Side-chain changes in a minibinder against SGF29

The target was the C-terminal domain of Drosophila melanogaster SAGA-associated factor 29kDa (SGF29).

Target sequence: GNYVAKVGDNVAALAKGIDEEENWILAEVVQFLHRQNKYDVIDIDEEQKDRHVLSKRKVIPLPLMRANPETDGHALFPKDTVVMALYPQTTCFYKAIVHRLPQTATEDYEVLFEDSSYTNGYAEPLPVAQRYVIAYRPTKKG

Starting binder: NYMTPKEFFAELREGGGLRIQVIFRRELTRGLSELKGDPEKYNELFREQVQRIKRERLVKDPRIKARLERVERRLNN

A model of the two together, with the target as the first chain:
Amino acid sequence: GNYVAKVGDNVAALAKGIDEEENWILAEVVQFLHRQNKYDVIDIDEEQKDRHVLSKRKVIPLPLMRANPETDGHALFPKDTVVMALYPQTTCFYKAIVHRLPQTATEDYEVLFEDSSYTNGYAEPLPVAQRYVIAYRPTKKG
Amino acid sequence: NYMTPKEFFAELREGGGLRIQVIFRRELTRGLSELKGDPEKYNELFREQVQRIKRERLVKDPRIKARLERVERRLNN
């Protein structure tokens, strides 16, 4: 609905990079521009802290809390769900499928990133923290 | 004659697979911003990255190796 991410919140942002393609990146909210109804965000990348002004549709707030599988299981993506996940040691989200759910509130997901360089189209399982696994959003160029 | 950054990243994304793109995205982005749009220097950077991939044996899949060889040929005209 009308939720607006707060200054300092981490978000996934659909931003155009130097390759001239839009990619979902990890970013931090600098401000919300009320007159324009847009977020002003900054790329988390330590070496290239680019600023972007983006409509709300291009910004997904990341969860602040971890889901406990025993009490909040409905908040977790089921096995085989197509998601976007932050690739380890990077600031970009990529398409993946859920391979294994966290078994405790502190455990990561394991996901299989889609990768055409593998025969079956998916890389080996990689751990990704719950807050960095979000609902899949197809890009318009594709 | 020169390959643009858009074309180079497209080759990495389309034929090189996600792993290759991830490995070099940060290095290529930093290098491109330092060169301030000089096409010849961009292509020199692209050649260096292709040679690094080959030298360090970062790619073992034959399909991806063939793609990189095609990119290399294009970079060398």

None of these binders was made or assayed; all structures and binding effects are predictions.

The first mutant combined A10→R, R13→K and T29→R. The starting binder had no reliable placement on the target, so the old contacts were unknown. Predicted affinity rose slightly, and the mutant became the incumbent. In helix 1, R10 grazed target E21 and K13 made no lasting contact, while R29 in helix 2 formed salt bridges with target D43, D45 and D50. Matching that acidic cluster plausibly helped, though no change was isolated.

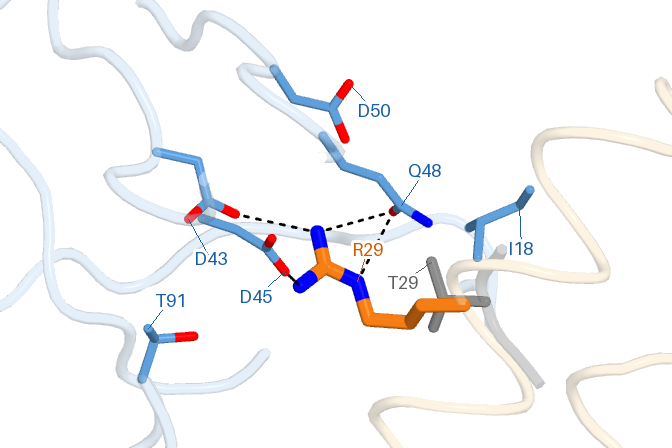
T29→R beside target D43, D45 and D50, with the old side chain gray, the new one orange and target residues blue. Throughout, dashed lines are the polar contacts of just the one model drawn; the discussion ignores those that don't recur across predictions.

Next came G16→I, G17→P and V22→P. Both glycines had lain lightly against target S117, and V22 had packed against target Y87 and Y94. The mutant underperformed in silico and could not be placed reliably. Proline lacks a backbone amide hydrogen and may have disrupted helix 2.

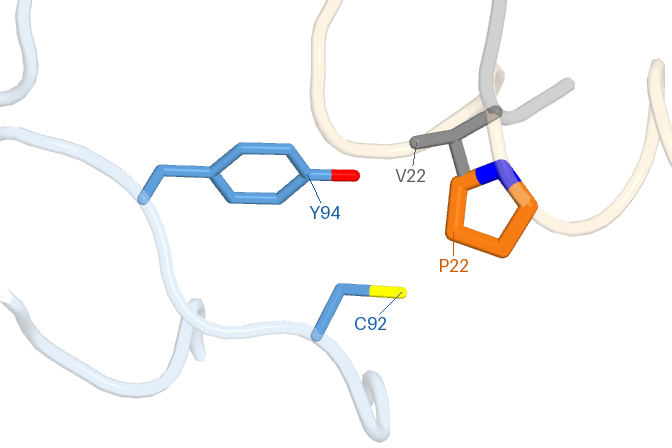
V22→P near target C92 and Y94, with the old binder overlaid on the new pose.

G17→S, R30→N and I64→S altered the loop glycine beside target D115–Y118's first three residues, an arginine grazing target E47 and Q48, and a helix 4 residue resting on target S117. The result was a predicted loss, and no dependable complex emerged to explain it.

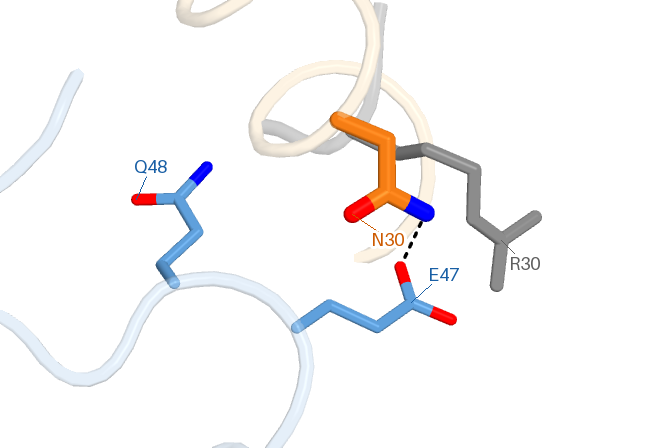
R30→N beside target E47 and Q48.

Another mutant carried R10→Y, L18→K and S33→L. R10 and S33 had made only glancing contacts, but L18 had nestled among target Y87, Y94 and F113, its backbone hydrogen-bonded to target D115. Predicted affinity fell, and the binding mode became uncertain. That aromatic pocket may prefer a compact hydrophobic side chain to lysine.

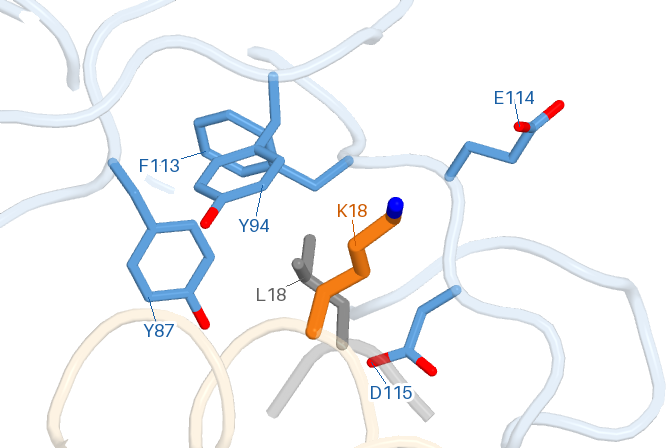
L18→K among target Y87, Y94, F113 and D115.

With K6→R, E14→D and R26→K, every charge was preserved. K6 had leaned on target E20, E14 had no regular partner, and R26 had hydrogen-bonded to the backbone of target Q89. Predicted affinity was about unchanged, and the incumbent stayed. R6 formed a salt bridge with target E20 while K26 lost contact, effects that may have cancelled.

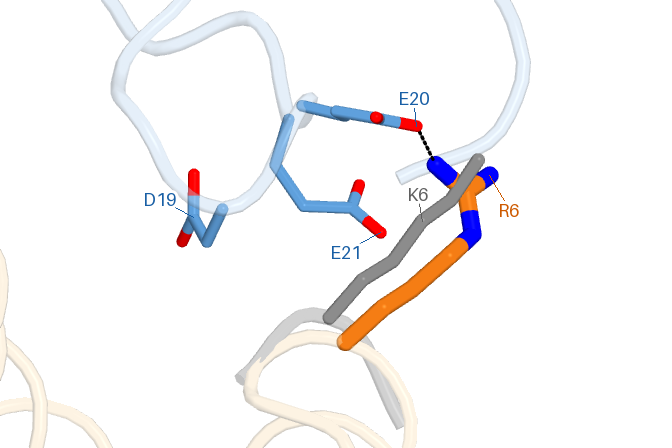
K6→R beside target D19, E20 and E21.

F9→L, V22→A and S33→R replaced residues that met target D19, target Y87 and Y94, and, faintly, target Q48, respectively. This combination underperformed in silico, with no settled position on the target. Smaller side chains at 9 and 22 may have given up useful packing.

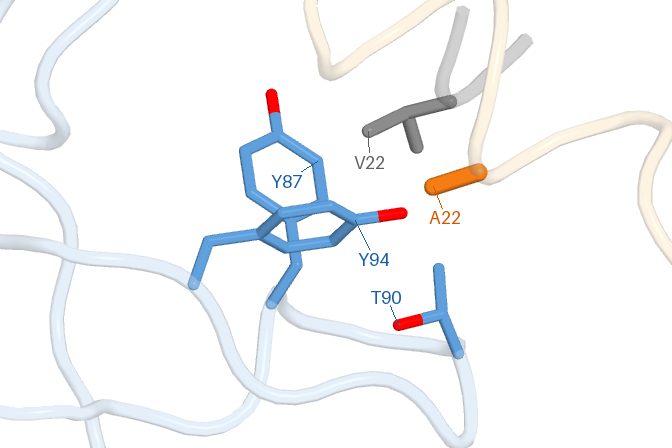
V22→A beside target Y87, T90 and Y94.

K6→R and R26→K returned with L32→I, at positions that had contacted target E20, Q89 and I18, respectively. There was no clear predicted gain or loss. R6 paired with target E21 and K26 with target E47, but I32 only skimmed target I18, so looser packing may have offset the new salt bridges.

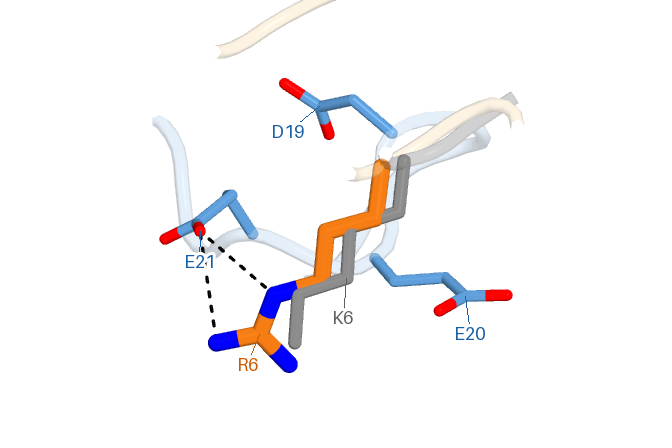
K6→R near target D19, E20 and E21.

I64→R alone replaced the helix 4 isoleucine that rested on target S117. A slight predicted loss followed. The binder's placement was too uncertain to suggest a cause.

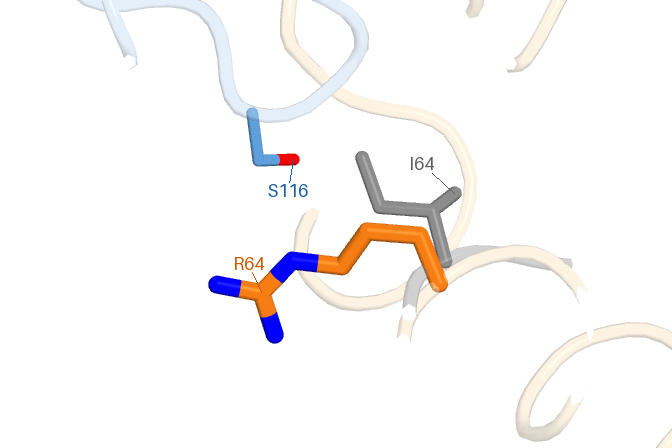
I64→R near target S116, with the old binder overlaid on the new pose.

K6→R, F9→I and S33→R changed two helix 1 residues lying against target E20 and D19, along with the serine near target Q48. The mutant roughly matched the incumbent in silico and was not kept. Its contacts could not be assigned with confidence.

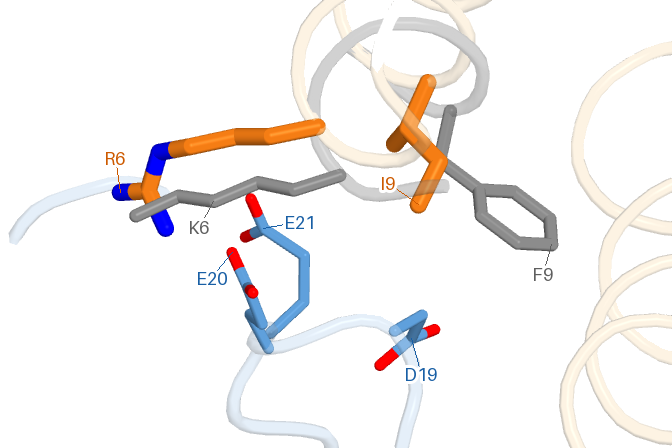
K6→R and F9→I beside target D19, E20 and E21.

G16→I, S33→R and I64→R were then combined. G16 had grazed target S117, I64 had packed against it, and S33 had just reached target Q48. The mutant outperformed the incumbent in silico and replaced it. R33 hydrogen-bonded to target Q48 and formed a salt bridge with target D50, while I16 and R64 stayed by target S117. Binder P5 and K6 gained contacts with target D19, although R25 and R29 each lost a salt bridge. Arginine's reach and charge seemed to suit position 33, but each change had appeared before without a gain, so the benefit probably depended on context.

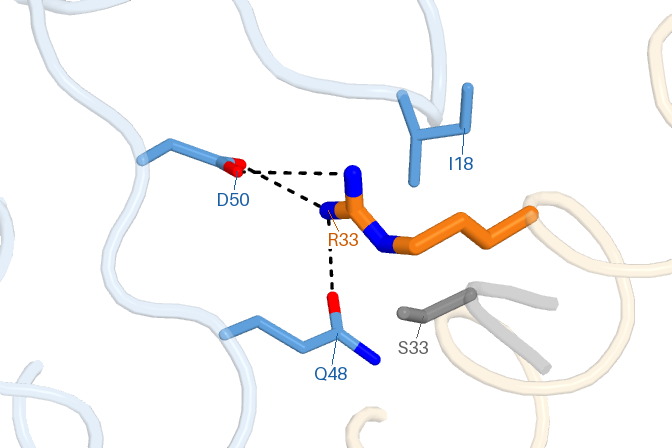
S33→R beside target I18, Q48 and D50.

The next mutant carried F9→H, G17→H and R25→Y. F9 had rested on target D19, G17 lightly on target D115 to S117, and R25 on target C92. Predicted affinity fell sharply, and no trustworthy complex remained. Rings at 17 and 25 might have crowded the interface.

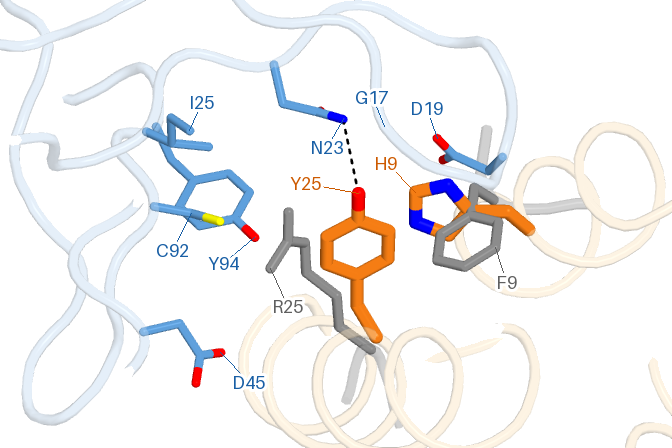
R25→Y and F9→H near target D19, C92 and Y94.

R19→V changed a residue near the start of helix 2 whose backbone hydrogen-bonded to target D115. By itself it caused a large predicted loss and left the binder without a defined placement. Valine is branched and a poorer helix former, so it may have disturbed that backbone; losing a positive charge near an aspartate could also have mattered.

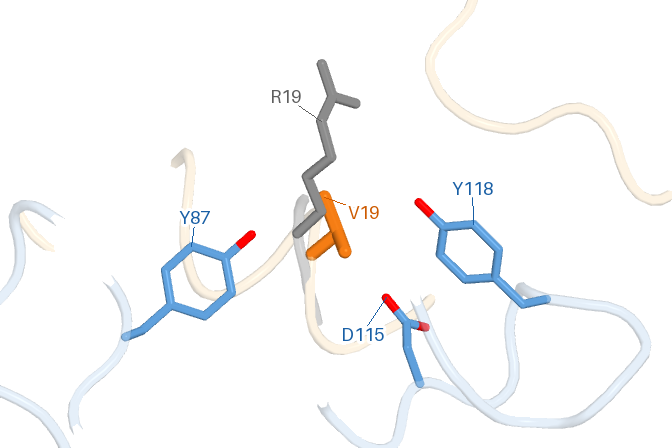
R19→V beside target Y87, D115 and Y118.

K6→H replaced a lysine that lay against target E20 and E21 and shared a backbone hydrogen bond with target D19. The mutant probably underperformed in silico. H6 kept the backbone bond and hydrogen-bonded to target E21 and K140, but a mostly neutral histidine may suit this acidic stretch less well.

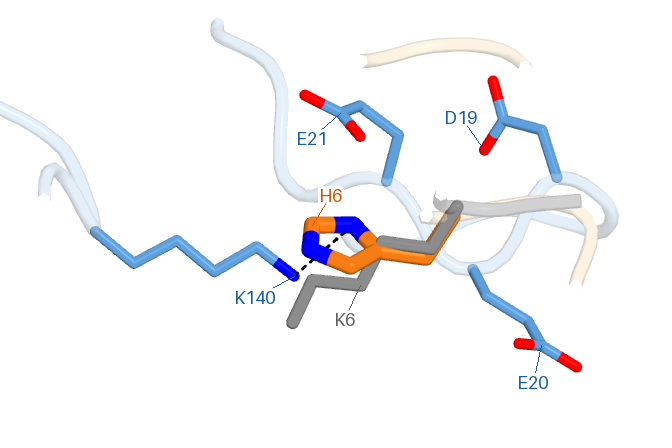
K6→H among target D19, E20, E21 and K140.

K6→R, E14→D and L32→I involved that same lysine, a glutamate whose backbone bonded to target S116, and a leucine lying on target I18 and D19. Predicted affinity held about level, leaving the incumbent in place. Both backbone bonds and the contact with target I18 survived, as might be expected of conservative changes. R6 added hydrogen bonds but approached the like charge of target K16.

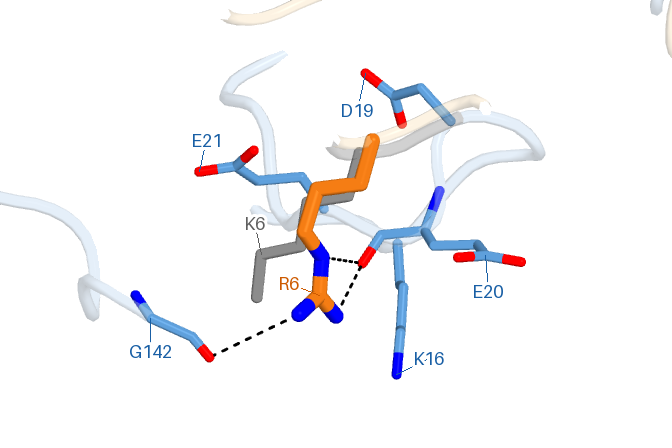
K6→R among target K16, D19, E20 and G142.

Q21→F exchanged a helix 2 glutamine that hydrogen-bonded to target Y94. The predicted gain was large, and this mutant became the incumbent. F21 only brushed target Y94, so the contacts did not explain the size of the effect. Possibly a nonpolar ring was less costly to shield from water than an amide.

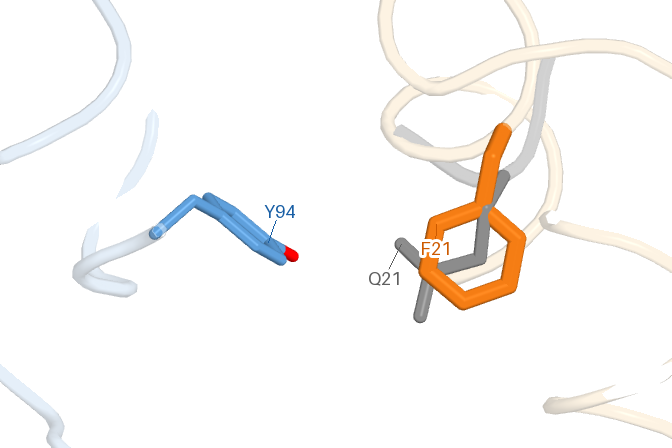
Q21→F beside target Y94.

P5→K, R25→D and R29→N followed. P5 had packed against target D19 and E20, R25 against target C92, and R29 had formed salt bridges with target D43 and D50. The mutant underperformed by a wide margin in silico, with no clear binding mode. Stripping positive charge from helix 2 and adding an aspartate likely worked against the acidic target surface.

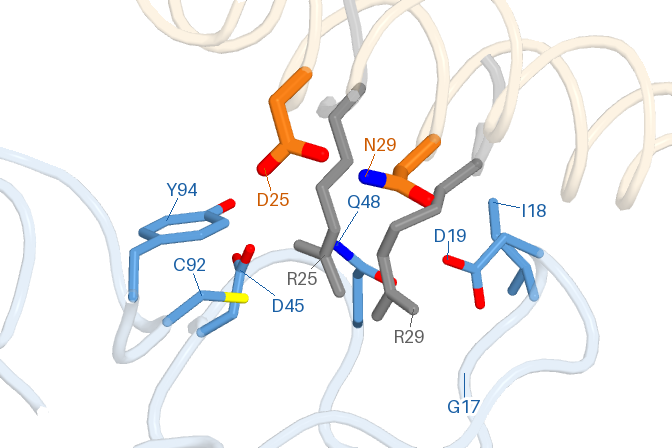
R29→N and R25→D near target D19, D45, Q48 and C92.

G17→Y put a ring on the loop glycine that skirted target D115 to S117. Predicted affinity fell. Y17 packed against target S117 and Y118, but the backbone hydrogen bonds from binder E14 to target S116 and from binder R19 to target D115 disappeared. The side chain may have held the two loops apart.

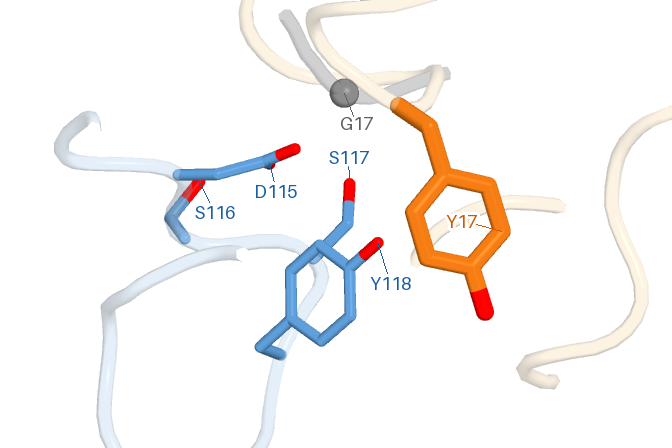
G17→Y beside target D115, S116, S117 and Y118.

K6→Y, F21→W and R29→V changed the lysine at target D19 to E21, the ring near target Y94, and the arginine bridging target D43 and D50. Together they brought a large predicted loss. W21 packed against and hydrogen-bonded to target Y94, but Y6 lacked the backbone bond to target D19, and V29 kept only its packing on target I18 and Q48. Lost charge pairing was a plausible cause, and tryptophan's own effect remained unknown.

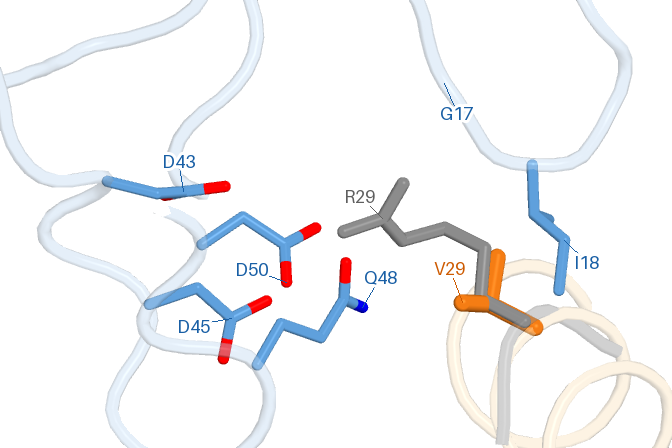
R29→V among target I18, D43, Q48 and D50.

K6→N, R10→Y and G17→A altered the same lysine, an arginine grazing target E21, K141 and G142, and the glycine by target D115. Predicted affinity fell steeply. N6 kept the backbone bond to target D19 and Y10 rested on target K141, but binder R19 again lost its bond to target D115. Reduced positive charge and a crowded loop could both have contributed.

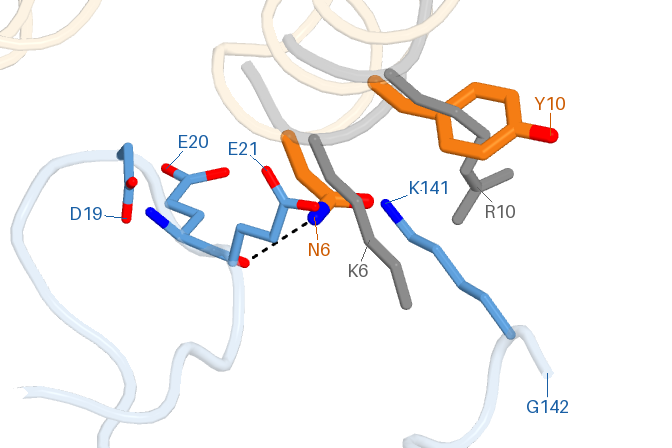
K6→N and R10→Y near target D19, E20, E21 and K141.

The best design overall was the Q21→F mutant, which also carried A10→R, R13→K, G16→I, T29→R, S33→R and I64→R. It far outperformed the starting binder in silico, and its interface was modelled with confidence.

Final binder: NYMTPKEFFRELKEGIGLRIFVIFRRELRRGLRELKGDPEKYNELFREQVQRIKRERLVKDPRRKARLERVERRLNN

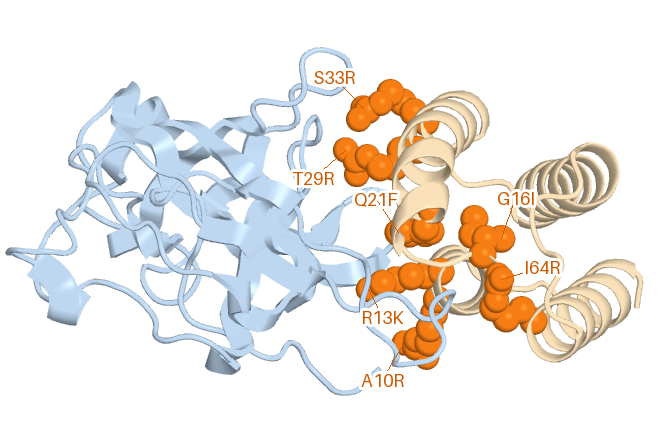
The final complex, with the target pale blue, the binder pale orange and side chains that differ from the start as orange spheres.

The predictions favored a helix 2 that was largely hydrophobic at one end and basic at the other. Binder L18 and V22 supplied aliphatic packing on target Y87 and Y94, and phenylalanine at 21 gave the only gain traced to a single change. Further along, binder R26, R29, R30 and R33 reached the acidic patch of target D43, D45, E47 and D50, while binder R25 and L32 rested on target C92 and I18. In helix 1, P5, K6 and F9 met target D19 to E21, with lysine or arginine apparently preferred at 6.

The predictions also favored glycine at 17 and arginine at 19, probably to preserve the backbone hydrogen bonds to target D115 and S116. They argued most directly against bulk at 17 and valine at 19. On evidence from combined changes, they also disfavored proline in helix 2, lysine at 18, alanine at 22 and removal of the arginines facing the acidic patch. Extra contacts alone were a poor guide to predicted affinity.